Substitutions in a minibinder against a Sciscionella HEPN domain protein

The target was a SAV_6107 family HEPN domain-containing protein from Sciscionella, or possibly one domain of it: MSALIDFPVGVRRGPGRVLERKVAFDPASAAVPLLREADRALLEAEWEAEPTGKFTSAYLAALRGAAAMLALRGRPHRGRSKPTSAWLLLSKVAPELGEWAEIFAAVSPVNAAVSAGIHKPMTAGFAEDMVRKTGQFLAVVERAMPQREP

The starting design was an 81-residue minibinder: MIEVKSNMSLEEYKEILKELVEIVRDRYEEMSEEEKKSFEEKINWLGGIEYLEELLNRDFDDKGSVLAAIFLAIMAIADME

The site combined an extended stretch near the target's N terminus with a helical surface. The binder's first strand paired with the backbone of target Lys22 and Ala24, and its first helix lay along target Pro8 to Arg12. Its fourth helix covered a nonpolar patch around target Phe25, Leu34 and Ala67, bordered by Glu37, Arg40, Arg64 and Arg75. All structures and binding outcomes here were computed, and none was measured. Each trial modified the best design so far, called the incumbent.

Trial 1 put tyrosine in place of Leu20 and leucine in place of Ile23, in the binder's first helix. Leu20 had grazed target Val23, and Ile23 had rested against target Val9 and Gly10. On this prediction, the pair would make binding far weaker. No reliable binding arrangement emerged. Added bulk or altered branching may have disturbed the fit of the helix.

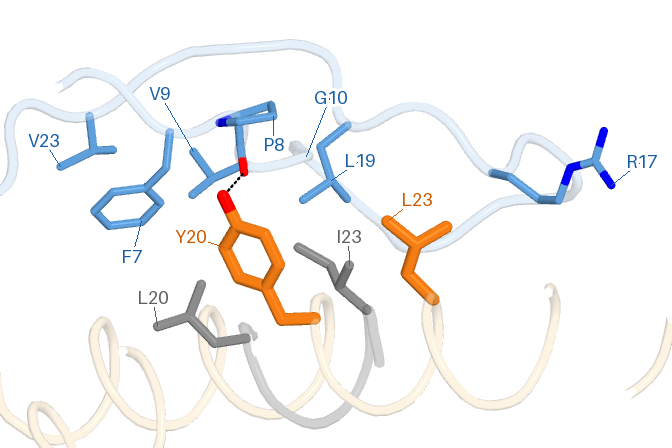
Tyrosine for Leu20 and leucine for Ile23 near target Val9, Gly10 and Val23, with old side chains gray, new ones orange and target residues blue. The close-ups each come from a single predicted structure, whose polar contacts are dashed; the discussion ignores those that don't recur across predictions.

Trial 2 placed tyrosine at binder Glu19, which had formed a salt bridge with target Arg21, and leucine at Phe71, whose ring had reached from the fourth helix to target Phe25, Pro27, Ala30, Leu34, Ala67, Leu70 and Ala71. The variant was predicted to be strongly affinity-lowering. Tyr19 found no lasting partner, and Leu71 kept only Phe25 and Ala30. Leucine probably underfilled the pocket, though the lost salt bridge may also have mattered.

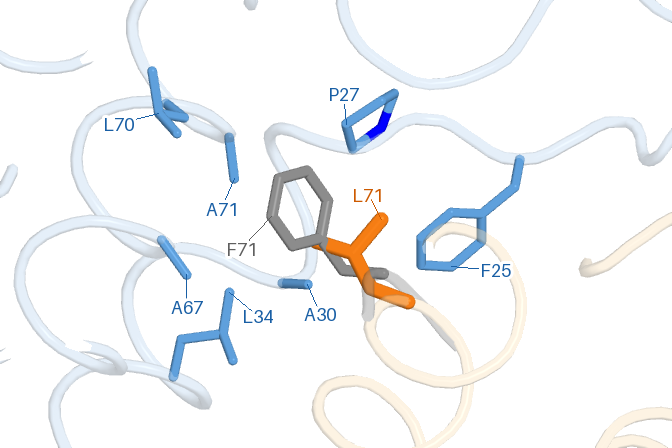
Leucine for Phe71, with target Phe25, Ala30, Leu34 and Ala67.

Trial 3 put valine in place of Ile74 in the fourth helix and leucine in place of the terminal Glu81. Ile74 had touched target Phe7 and Phe25, and Glu81 target Pro8. Modelled recognition of the target was about equal to that of the incumbent, which was retained. Val74 kept only Phe7, while Leu81 still met Pro8. Either both changes were tolerated or their effects cancelled.

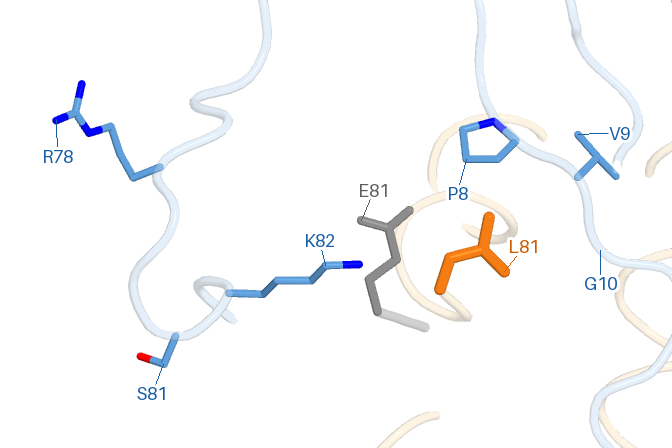
Leucine for Glu81, with target Pro8, Val9 and Arg78.

Trial 4 paired leucine in place of the pocket residue Phe71 with valine in place of Ile2. That strand residue had lain against target Arg21 and Val23 and made backbone hydrogen bonds to Lys22 and Ala24. Binding was predicted to become far weaker, and the binder could not be placed with confidence. The leucine shared with trial 2 cast suspicion on losing the ring, although that change was never tested alone.

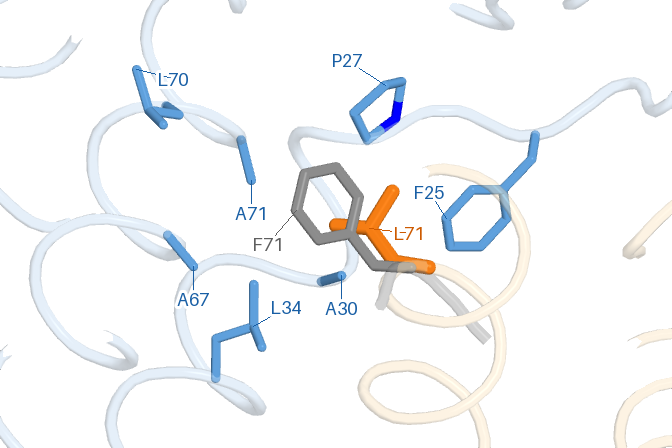
Leucine for Phe71, with target Phe25, Pro27, Leu34 and Leu70.

Trial 5 put proline in place of Val4 and valine in place of Ala68. Val4 had bonded to the backbone of target Ala24 and touched Phe25, while Ala68, in the fourth helix, had sat against target Pro33 and Leu34. The computation classed the variant as strongly affinity-lowering. The binder shifted, Pro4 made no stable contact, and Val68 additionally reached target Glu37. Proline lacks the amide hydrogen used in strand pairing, which may explain why binder Ile2 also lost its bond to Lys22.

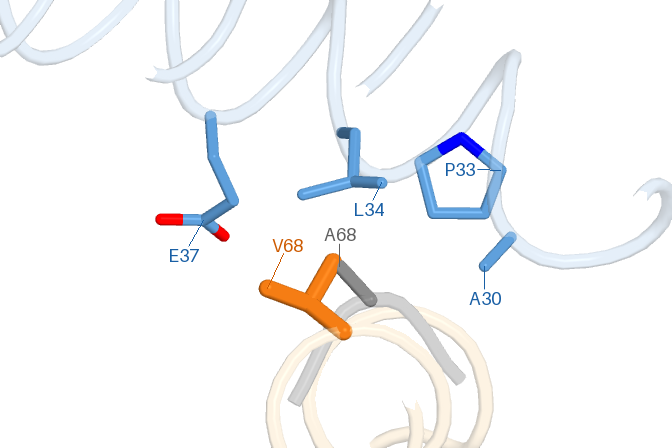
Valine for Ala68, with target Pro33, Leu34 and Glu37.

Trial 6 changed the first helix, with alanine in place of Leu20, a marginal neighbour of target Val23, and leucine in place of Glu30, which had leaned on target Arg12 and paired with its charge. Predicted recognition was poorer than in the incumbent. Ala20 met target Phe7, but Leu30 had no consistent partner. Losing the charge pair plausibly hurt, despite a new one between binder Asp62 and target Arg40.

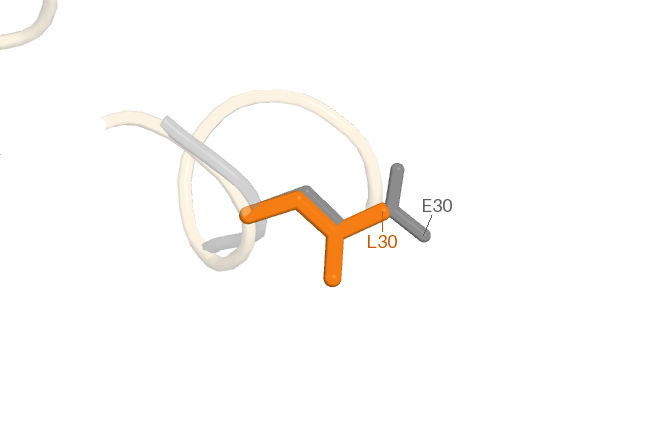
Leucine for Glu30, with the old binder laid onto the new pose and no target residue near enough to draw.

Trial 7 put threonine in place of Val4, the strand partner of target Ala24, and asparagine in place of Ser65, which had hydrogen-bonded from the fourth helix to target Glu37 and Arg40. These substitutions were expected to weaken binding greatly. No dependable complex was obtained, so contacts could not show whether the more polar strand or the larger residue at 65 was responsible.

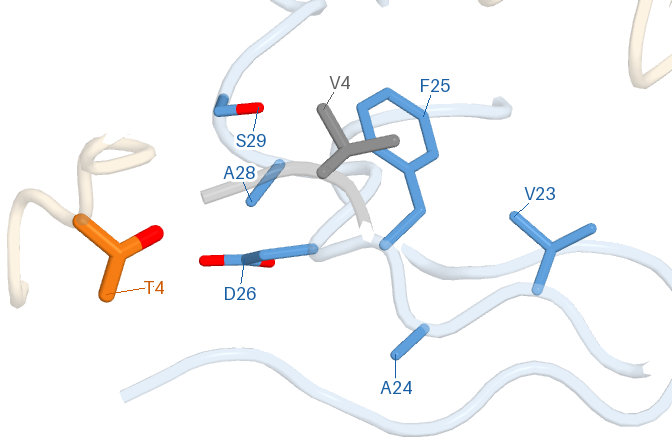
Threonine for Val4, laid onto the earlier design's pose, with target Val23, Ala24 and Phe25.

Trial 8 introduced isoleucine in place of Leu20, at the edge of target Val23, and threonine in place of Ala68, beside target Pro33 and Leu34. The prediction marked this variant as strongly affinity-lowering. Ile20 settled against Val23 and Thr68 hydrogen-bonded to target Glu37, but binder Ser65 lost target Arg40 and binder Glu3 lost target Ala24. The new contacts may have come at the expense of existing ones.

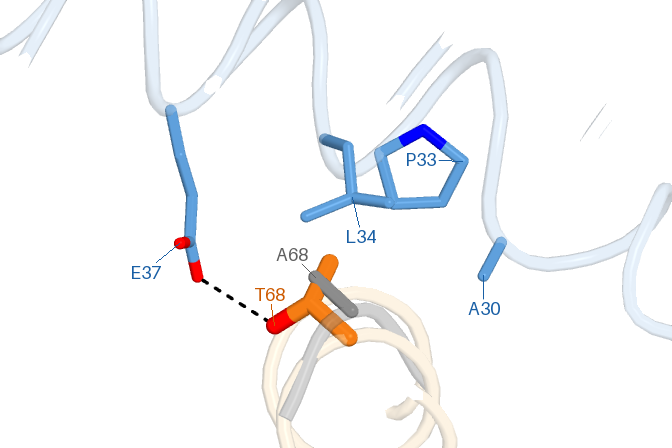
Threonine for Ala68, with target Pro33, Leu34 and Glu37.

Trial 9 put aspartate in place of Tyr51, which had brushed target Arg64 from the third helix, and tyrosine in place of Ile74, next to target Phe7 and Phe25. Computed recognition was far poorer than in the incumbent. The binder adopted a different orientation, with Tyr74 against target Phe25 and Pro27 and Asp51 disengaged. The ring may have been too large for the original arrangement.

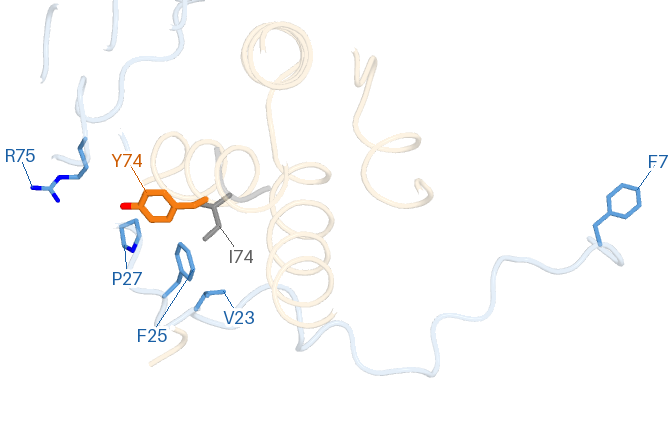
Tyrosine for Ile74, with target Phe7, Phe25 and Pro27.

Trial 10 combined threonine in place of Ala68, which had faced target Pro33 and Leu34, with arginine in place of Glu81, which had touched target Pro8. On this prediction, binding would be weaker. Arg81 kept Pro8, and Thr68 again bonded to target Glu37 while binder Ser65 lost target Arg40. The repeated exchange suggested that a branched residue at 68 disturbed the neighbouring polar contacts.

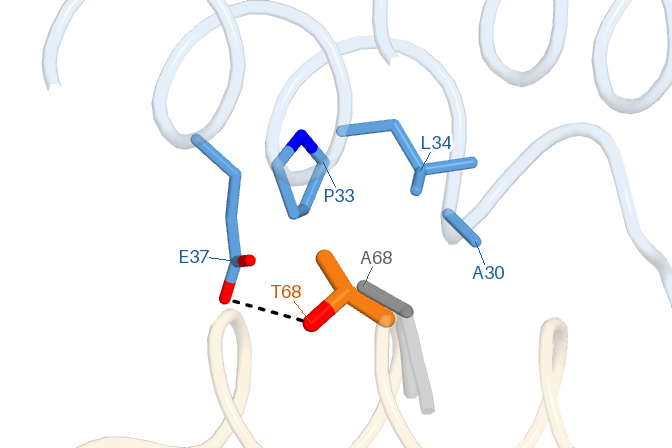
Threonine for Ala68, with target Ala30, Pro33, Leu34 and Glu37.

Trial 11 altered the fourth helix, with leucine in place of Gly64, which had skimmed target Pro33, and arginine in place of Phe71, in the pocket around target Phe25 and Leu34. The variant was computed to be strongly affinity-lowering, and its position on the target was uncertain. Burying a charge among nonpolar residues was a likely cost, and leucine may have added crowding.

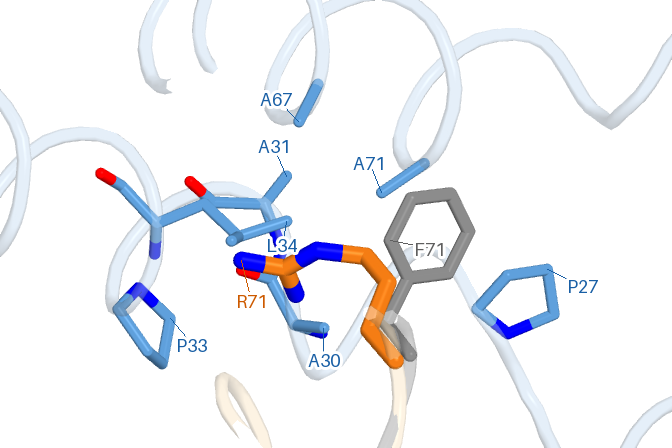
Arginine for Phe71, laid onto the earlier design's pose, with target Pro27, Ala30, Leu34 and Ala67.

Trial 12 put glutamine in place of Glu19 and glutamate in place of Arg27, both in the first helix. Glu19 had paired with target Arg21, and Arg27 had hydrogen-bonded to the backbone of target Pro8. Predicted recognition improved, and the variant became the incumbent. Gln19 only grazed Arg21, while Glu27 formed a salt bridge with target Arg13. An acid may have suited this arginine-rich stretch better, although neither substitution was isolated.

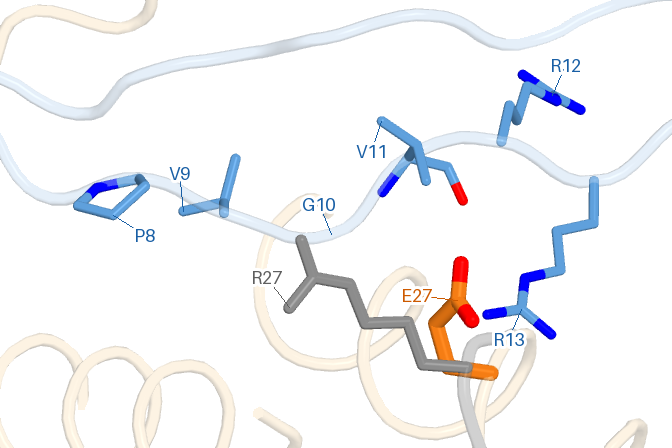
Glutamate for Arg27, with target Pro8, Arg12 and Arg13.

Trial 13 put alanine in place of Leu72 and tyrosine in place of Met75, in the fourth helix. Leu72 had contacted target Leu34 and Arg64, and Met75 target Arg75. Binding was predicted to be little different, and the incumbent stayed. Ala72 fell out of contact and binder Phe71 lost target Ala67 and Leu70, while Tyr75 met target Phe7 as well as Arg75. Gains and losses may have balanced.

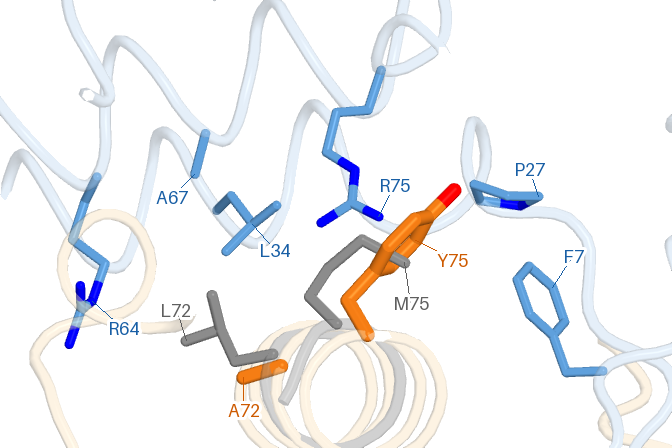
Tyrosine for Met75 and alanine for Leu72, with target Phe7, Leu34, Arg64 and Arg75.

Trial 14 put valine in place of both Glu27, the partner of target Arg13, and Glu81, now only just touching target Pro8. The variant was predicted to be affinity-lowering. Val27 merely brushed target Gly10, and Val81 remained at the margin of Pro8. Removing acids from a binder facing so many arginines probably cost electrostatic attraction.

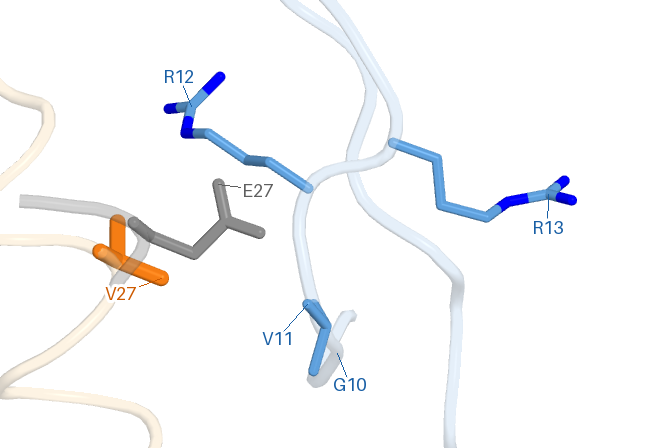
Valine for Glu27, with target Gly10, Arg12 and Arg13.

Trial 15 introduced aspartate in place of Glu30, which now lay against target Arg13, and proline in place of Ile74, which touched target Phe7, Val23 and Phe25. Modelled recognition was far poorer than in the incumbent, with no trustworthy placement of the binder. Proline interrupts helical hydrogen bonding and may have distorted the fourth helix, though the shorter acid could have contributed.

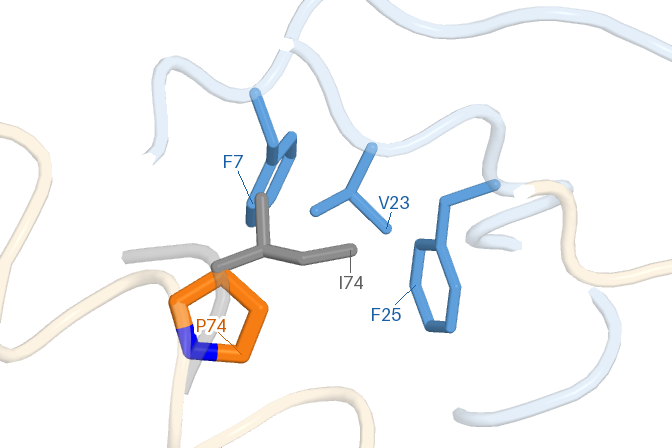
Proline for Ile74, with target Phe7, Val23 and Phe25.

Trial 16 put lysine in place of Ile23, which had rested on target Val9, and tyrosine in place of Ile74, amid target Phe7, Val23 and Phe25. On this prediction, binding would be far weaker. The binder moved, leaving Lys23 against Phe7 and Tyr74 against Val23 and Phe25. Both variants carrying Tyr74 had thus changed position, consistent with limited room there, though each included another substitution.

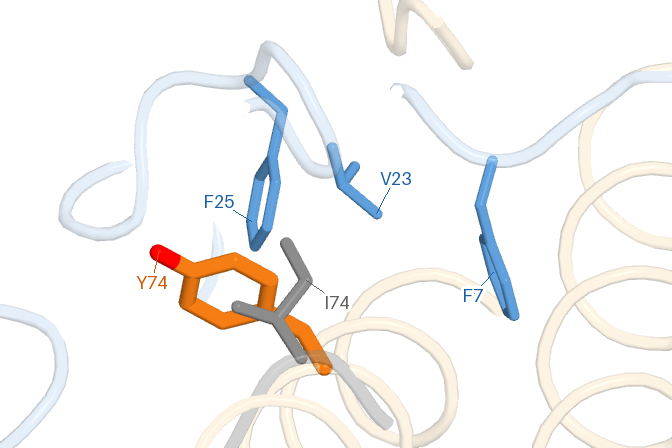
Tyrosine for Ile74, with target Phe7, Val23 and Phe25.

Trial 17 put phenylalanine in place of Leu20, in slight contact with target Val9 and Val23, and glutamate in place of Asp79, which had formed salt bridges from the fourth helix to target Arg75 and Arg78. The computation classed the variant as affinity-lowering. Glu79 preserved those bridges, while Phe20 pressed against Val23 and binder Ile2 lost its contact there. The ring may have competed with the binder's own strand.

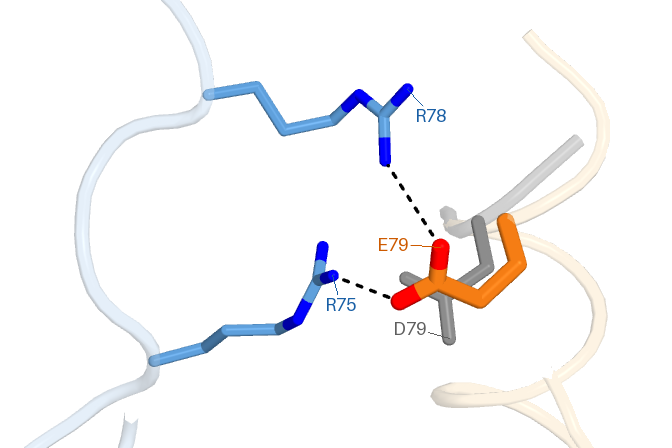
Glutamate for Asp79, with target Arg75 and Arg78.

Trial 18 combined glutamine in place of Met75, which had lain along target Arg75, with glutamate in place of Asp79, the partner of target Arg75 and Arg78. Predicted recognition improved over the incumbent, and both substitutions were kept. Gln75 hydrogen-bonded to Arg75, and Glu79 paired with that arginine alone, while binder Glu27 lost its bridge to target Arg13. Polar partners around Arg75 may have outweighed the losses. Since Glu79 had also appeared in trial 17, the differing outcomes pointed to its companion substitutions.

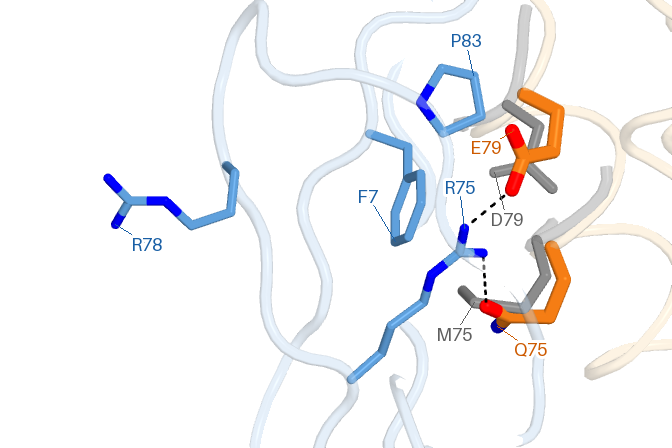
Glutamate for Asp79 and glutamine for Met75, with target Phe7, Arg75 and Arg78.

The best design came from trial 18, carried Gln19, Glu27, Gln75 and Glu79, and was predicted to bind far better than the start: MIEVKSNMSLEEYKEILKQLVEIVRDEYEEMSEEEKKSFEEKINWLGGIEYLEELLNRDFDDKGSVLAAIFLAIQAIAEME

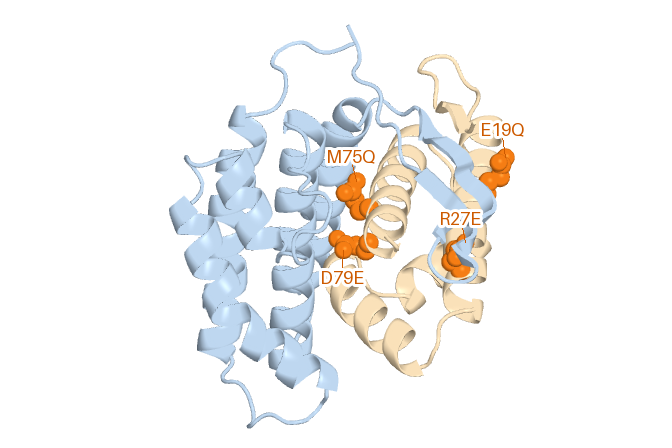
The final complex, with the target pale blue, the binder pale orange and side chains that differ from the start as orange spheres.

The predictions favored keeping the strand pairing and the nonpolar centre intact. Binder Ile2 and Val4 held the backbone of target Lys22 and Ala24, and the aromatic Phe71 filled the pocket around target Phe25, Leu34 and Ala67. Around it the binder retained a small Ala68, aliphatic Ile70, Leu72 and Ile74, the bulky Trp45, and Ser65 bonded to target Glu37. Of these, positions 72 and 74 accepted smaller aliphatic residues within paired changes.

The predicted gains came at the polar margins, from glutamine at 19 with glutamate at 27, and from glutamine at 75 with glutamate at 79 facing target Arg75. Because substitutions came in pairs, individual preferences remained inferences. With that limit, the predictions favored acids and neutral hydrogen-bonding side chains near the target's arginines, and leaving binder Leu20 and Ile23 alone. They disfavored proline in the pairing strand or fourth helix, branching at 68, leucine or arginine at 71, tyrosine at 74, and nonpolar replacements for the acids at 27 and 30.